Nanobody substitutions against a WGR domain-containing protein from a Caldilineaceae bacterium

Target sequence: MNSYHFINHSDGHRAGRTYSVWMQPNLFGKWVVVRVHGGRSRAAVMIVTVVENREAGERLIRQICRMRALHGYDAQASHNLST

Starting nanobody, numbered sequentially rather than by an antibody scheme: QVQLQESGGGLVQAGGSLRLSCAASGGGIRLFLMAWFRQAPGKAREFAAGIISPAGYTDYEDSVKGRFTISRDNAKNTMYLQMNSLKPEDTAVYYCAAAPLTGRAILFRPENFDYWGKGTQVTVSS

The two are predicted to dock like this:
């Protein structure tokens, strides 16, 4: 399962913030989109969203990635987070 | 009933290494959020390292970054903490903690964890 990681390089109040997003099954076999908002000096916040199916989760992730680019986030190279 | 069991603690000289293990058993609940916390004598329990499985998202307290590595073997239902370049300041009881992945939370706060081990002592001599 691929993860997308972003760091904000804008000159505004969002500079230095990080954002990670991926999807995975939850413990009931439904798909969830997991978002983690972080920063250099802040505790990270996790948001878990249940989606109707895999395709809905993929659409949500594409929308999130597009919105992050519009808000000054630059995508870092995508990596598998664990083996 | 979920149970967490830590192992791998002990006495080590500064600059040495230890590997902690946390075996999870007894539950029907998958514990996607896991972490290590530590508590030095006379201090509050503090976050050291955390992992969200299966994606493998990890995070670390600043003083252990680059020295500690958290990992998880999902097949064995066991989390590990590889601790390298140990310092006397790392002396503490290390606790394994786990929770299901739900809702909205400030990550890796003790209040967000439902299950805790009894702890394993790590002592680093100078």
């Amino acid at each position: 399962m691929n993860s997308y990681h972003f760091i904000n390089h804008s000159d505004g109040h969002r500079a230095g913030r990080t954002y990670s997003v991926w999807m995975q099954p939850n413990l009931f076999g439904k798909w969830v989109v997991v978002r983690v908002h972080g920063g250099r000096s802040r505790a990270a916040v996790m948001i878990v969203t249940v989606v109707e199916n895999r395709e809905a989760g993929e659409r949500l992730i594409r929308q999130i990635c597009r919105m992050r680019a519009l808000h000054g986030y630059d995508a870092q190279a995508s990596h598998n987070l664990s083996t | 009933q979920v149970q967490l069991q830590e192992s791998g603690g002990g006495l080590v000289q500064a600059g040495g290494s230890l590997r902690l293990s946390c075996a999870a058993s007894g539950g029907g609940i998958r514990l996607f959020l896991m972490a290590w916390f530590r508590q030095a004598p006379g201090k509050a329990r503090e976050f050291a390292a955390g992992i969200i499985s299966p994606a493998g998202y990890t995070d670390y307290e600043d003083s252990v970054k680059g020295r500690f590595t958290i990992s998880r073997d999902n097949a064995k239902n066991t989390m590990y903490l590889q601790m390298n370049s140990l310092k006397p300041e790392d002396t503490a009881v290390y606790y394994c903690a786990a929770a299901p992945l739900t809702g909205r939370a400030i990550l890796f706060r003790p209040e967000n964890f439902d299950y805790w081990g009894k702890g394993t002592q790590v002592t680093v001599s100078s």

Every structure and outcome here reflects a computed prediction of the interface, and none was measured in a laboratory.

1. The first candidate carried P54V in the binder's CDR2, where proline rested against target Q24. In this variant, predicted recognition of the target was better, and it became the template. Valine kept that contact, reached target L81 and formed a backbone hydrogen bond with target S82, although two neighboring CDR2 contacts were lost. Removing the proline ring probably let the backbone settle more favorably.

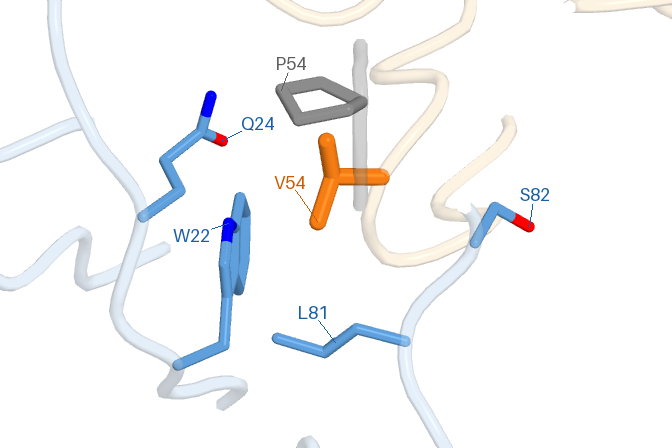
P54V beside target W22, Q24, L81 and S82, with the old side chain gray, the new one orange and target residues blue. These views use one predicted model apiece and draw its polar contacts as dashes; the text goes by what most predictions agree on, which may be fewer bonds.

2. A55P replaced a CDR2 alanine that lay against target W22. According to the model, it decreased binding, and the template was retained. Proline touched target S3, W22 and L81, but binder V54 lost its packing against target Q24. The rigid ring may have gained its contacts at its neighbor's expense.

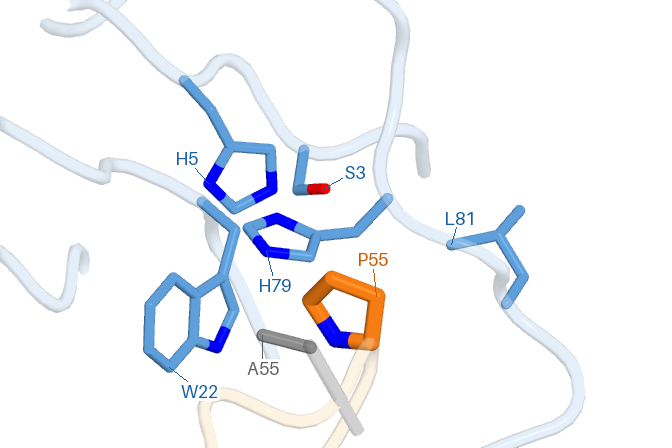
A55P with target S3, W22 and L81.

3. This candidate combined F32V in CDR1 with S53G in CDR2. Phenylalanine had contacted target L27, while serine only grazed target S82. With the pair adopted, the binder was predicted to bind more tightly and became the template. Valine still met L27, and glycine lay lightly against target Q24. Binder V2 and L31 gained target L27 and N26, respectively, and binder R30 hydrogen-bonded to the S82 backbone. Smaller residues may have allowed a closer approach, but neither substitution can be credited alone.

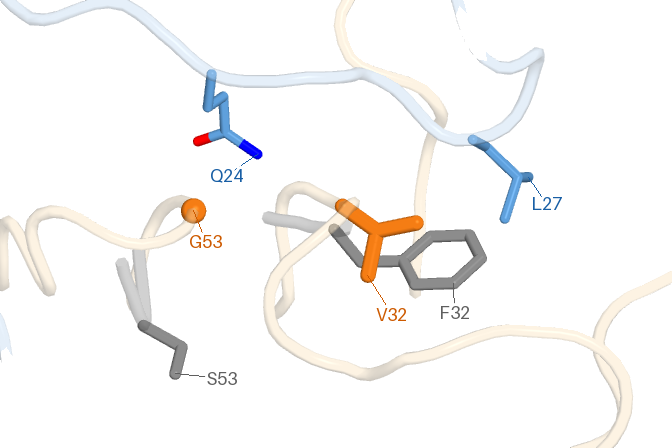
F32V and S53G with target Q24 and L27.

4. G103N altered the CDR3 glycine whose backbone hydrogen-bonded to that of target V48. With it in place, the binder was predicted to underperform the template by a wide margin. No reliable pose emerged. Glycine tolerates tight spaces and unusual backbone angles, and either property might have mattered beside this target strand.

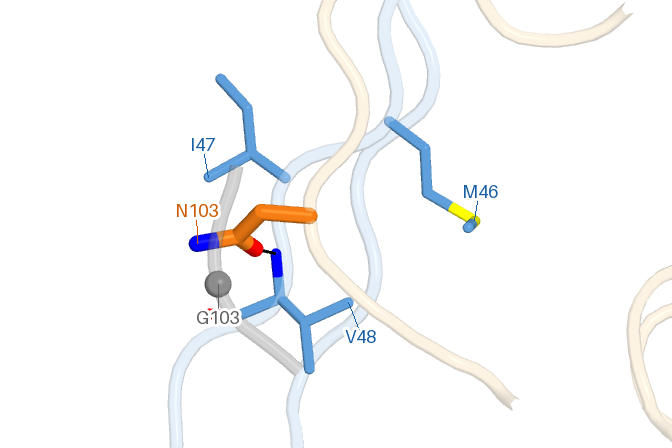
G103N with target M46, I47 and V48.

5. G103L put leucine at the same site, opposite the backbone of target V48. Predicted binding came out far weaker than for the template. Leucine kept the backbone bond and added side-chain contact with V48, yet binder V2 lost target L27, and binder R30 lost its bonds to target Q24 and S82. Accommodating a side chain apparently disturbed the fit elsewhere.

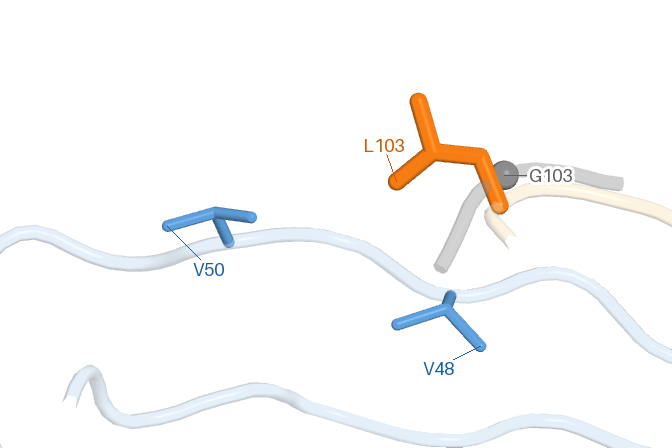
G103L with target V48 and V50.

6. L101W and G103S were made together in CDR3. Leucine had nestled among target Q24, M46 and V48, and glycine had paired with the V48 backbone. In this variant, predicted recognition was much poorer. The binder could not be placed with confidence. Tryptophan may have overfilled the leucine site, but the loss of glycine could have sufficed.

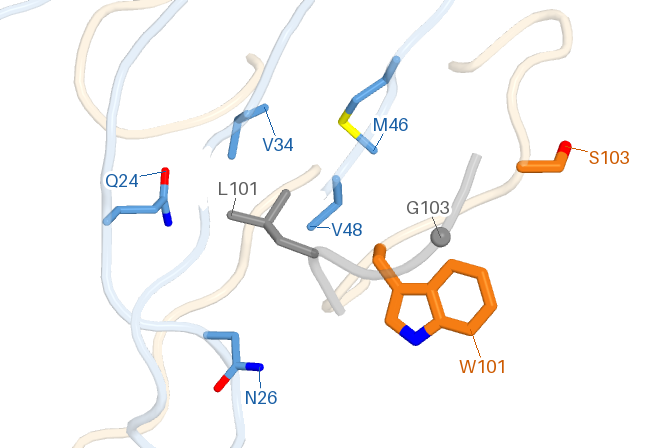
L101W and G103S with target Q24, M46 and V48.

7. P100I replaced the CDR3 proline that leaned on target F28. According to the model, it sharply decreased binding. No dependable arrangement of the complex was found. Since isoleucine is also nonpolar, proline's ring shape or its restraint of the loop was probably what counted.

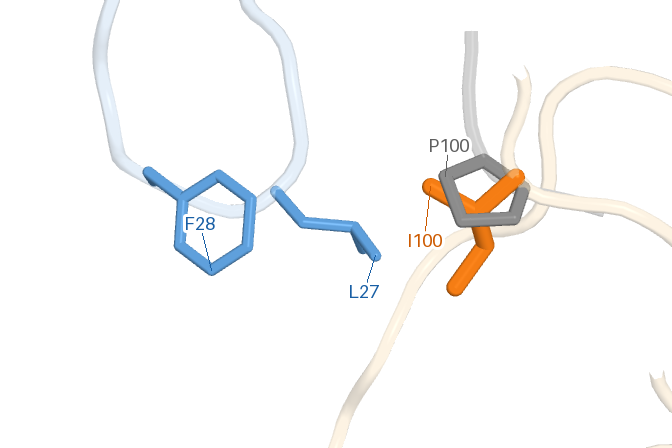
P100I with target L27 and F28.

8. This candidate paired I52T in CDR2 with T102G in CDR3. Isoleucine had bridged target W22 and M46, and threonine had touched target F28. With both adopted, the binder was expected to bind more loosely. T52 retained only W22, G102 merely brushed target V48, and binder Y57 traded target S20 and W22 for A44. Both substitutions removed nonpolar surface, a plausible cost that could not be divided between them.

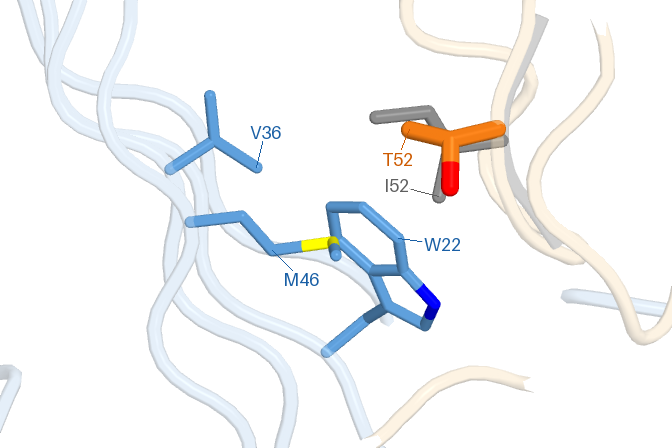
I52T with target W22, V36 and M46.

9. V54T changed a CDR2 valine that now touched target Q24 and L81 and made a backbone hydrogen bond to Q24. With threonine in place, the binder roughly matched the template in the prediction, and valine was kept. Both Q24 interactions survived, while the L81 contact and binder R30's bond to target S82 disappeared. Threonine's similar branched shape seemed to preserve what mattered.

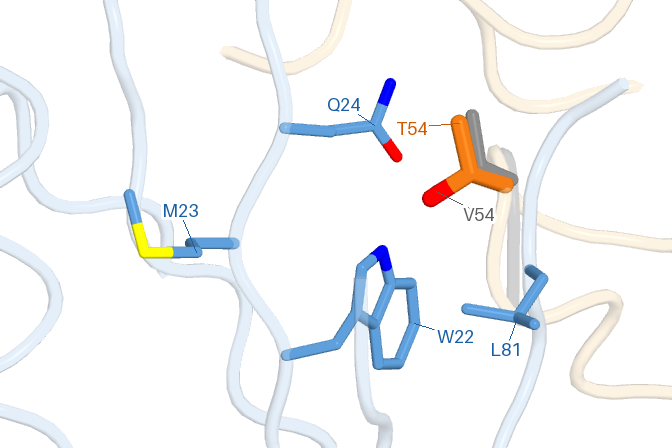
V54T with target W22, Q24 and L81.

10. V32A shortened the CDR1 valine that met target L27. Computed binding came out weaker than for the template. Alanine made no persistent target contact, and binder V2 also lost L27. Binder R30 gave up its bonds to target Q24 and S82, although binder L31 gained one to Q24. Position 32 evidently needed enough bulk to reach L27.

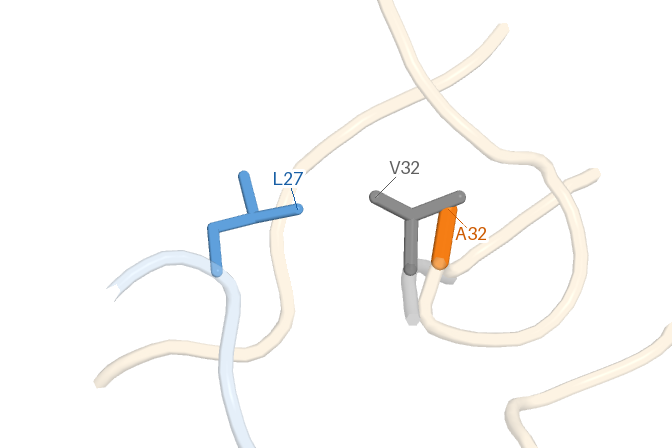
V32A with target L27.

11. G103Y introduced an aromatic ring at the CDR3 glycine paired with target V48. In this variant, predicted recognition was far poorer. The model found no convincing pose. Together with asparagine and leucine, this suggested that the site resisted side chains regardless of their polarity.

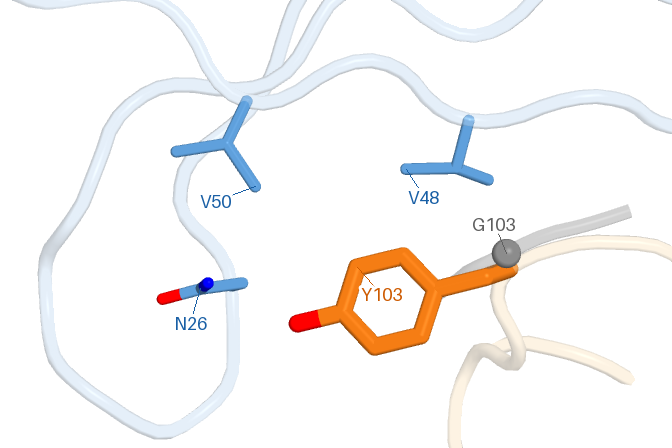
G103Y with target N26, V48 and V50.

12. V54P restored the original CDR2 proline, and G103D placed an acid in CDR3. Valine had contacted target Q24 and L81, with a backbone bond to Q24, while glycine had bonded to target V48. According to the model, the pair greatly decreased binding. The binder's position was left uncertain. Both positions had already fared worse without their template residues, so either substitution might have contributed.

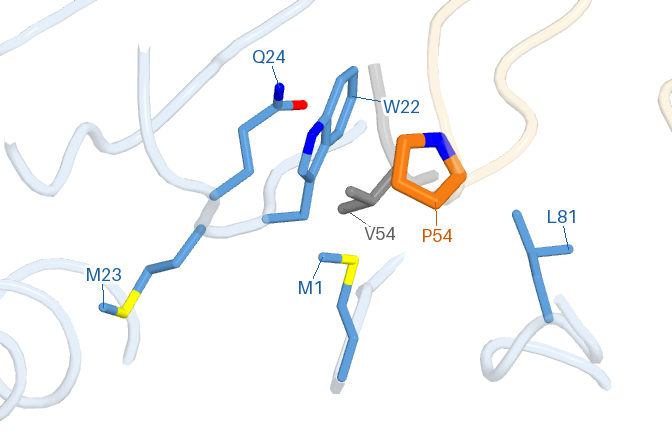
V54P with target W22, Q24 and L81.

13. R104N replaced the CDR3 arginine that lay along target I47. With it adopted, the binder was predicted to bind more loosely. Asparagine kept I47 and hydrogen-bonded to the target V48 backbone, but the pose shifted. Binder V32, L33 and Y57 gained contacts, while binder V2 lost target L27 and binder R30 lost both hydrogen bonds. The new interactions apparently did not repay the displacement.

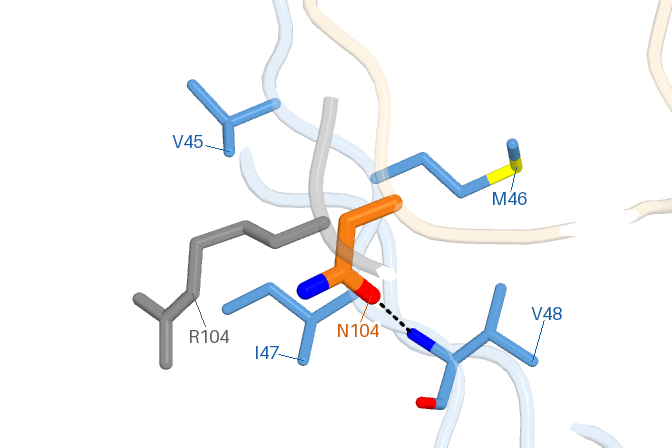
R104N with target M46, I47 and V48.

14. G53L enlarged the CDR2 glycine that only skimmed target Q24. With leucine in place, the binder fell far short of the template in the prediction. No trustworthy pose was obtained. Glycine's sparse contact need not have meant spare room, and leucine probably crowded the loop or the interface.

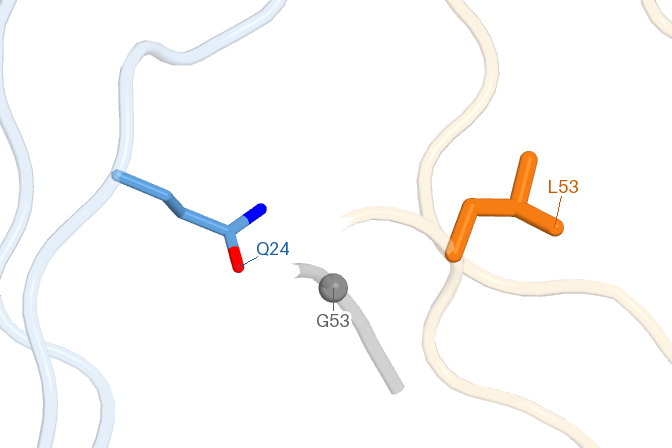
G53L with target Q24.

15. Y57W exchanged the CDR2 tyrosine that covered target S20, W22 and V36. Predicted binding came out stronger, and this candidate became the template. Tryptophan kept W22 and V36 and reached target A44 in place of S20, while binder L107 lost V36. The broader ring probably suited this largely nonpolar patch better.

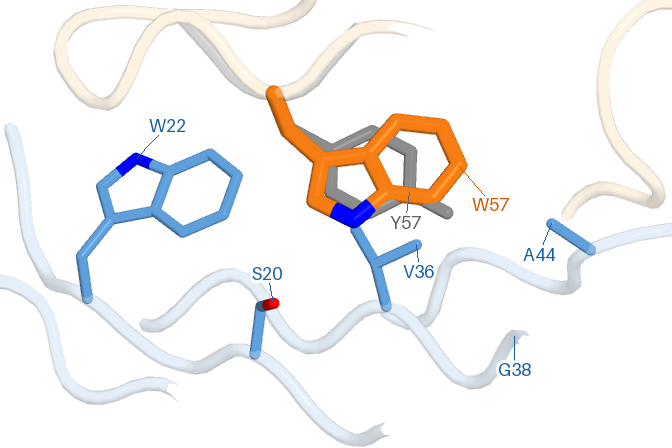
Y57W with target S20, W22, V36 and A44.

16. T102V replaced the CDR3 threonine beside target F28. In this variant, predicted recognition was intact but no better, so threonine stayed. Valine, nearly identical in shape, kept the F28 contact, suggesting that the hydroxyl was dispensable.

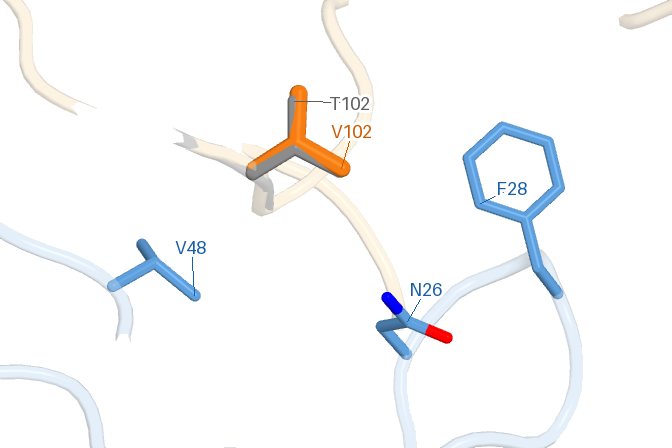
T102V with target N26, F28 and V48.

17. I52Y changed the CDR2 isoleucine spanning target W22 and M46. According to the model, it greatly decreased binding. Tyrosine kept M46 but exchanged W22 for target V36. Binder W57 traded target A44 for H5, while binder L101 and L31 lost target M46 and N26, respectively. The ring was probably too large to fit without displacing its neighbors.

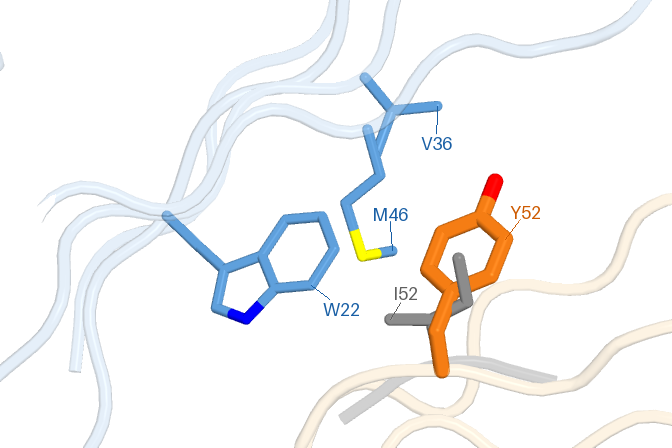
I52Y with target W22, V36 and M46.

18. This candidate joined L33F in CDR1 with L101A in CDR3. L33 had scarcely reached target M46, whereas L101 had contacted target Q24, M46 and V48. With both adopted, the binder was expected to bind much more loosely. F33 settled against M46, but A101 retained only M46. Binder P100 gained target L27, while binder R30 and L31 lost their contacts with target Q24, N26 and L27. Emptying the leucine site was a plausible cause, though crowding by phenylalanine could not be excluded.

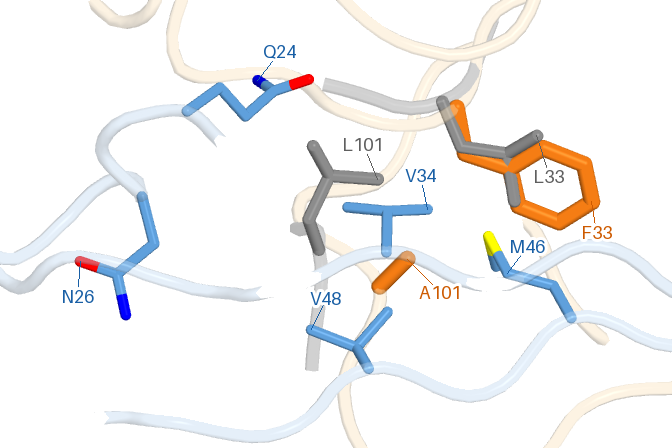
L101A and L33F with target Q24, M46 and V48.

The best design was candidate 15, carrying F32V, S53G, P54V and Y57W. It was predicted to bind far better than the starting nanobody, with moderate confidence in the modelled interface.

Final sequence: QVQLQESGGGLVQAGGSLRLSCAASGGGIRLVLMAWFRQAPGKAREFAAGIIGVAGWTDYEDSVKGRFTISRDNAKNTMYLQMNSLKPEDTAVYYCAAAPLTGRAILFRPENFDYWGKGTQVTVSS

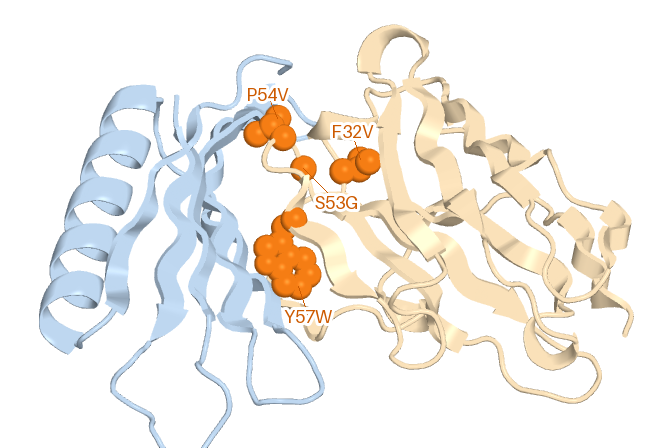
The final complex, with the target pale blue, the binder pale orange and side chains that differ from the start shown as orange spheres.

Overall, the predictions favored backbone pairing supported by closely fitted nonpolar contacts. Binder G103, A105 and L107 hydrogen-bonded to the backbones of target V48, M46 and A44, and every candidate lacking glycine at 103 fared far worse. Nearby, the preferred binder residues were proline at 100 and threonine or valine at 102 against target F28, leucine at 101 among target Q24, M46 and V48, and arginine at 104 along target I47.

In CDR2, the predictions favored isoleucine at 52, glycine at 53, valine or threonine at 54, alanine at 55 and tryptophan at 57, together covering target W22, Q24, V36, A44 and M46. In CDR1, valine at 32 reached target L27 where alanine could not. Binder R30's backbone bond to target Q24 and binder D62's salt bridge to target R42 added polar contacts, though neither residue was varied. The changes to avoid were any side chain at 103, bulky residues at 52 or 53, proline at 54 or 55, and new local contacts gained by displacing the rest of the interface.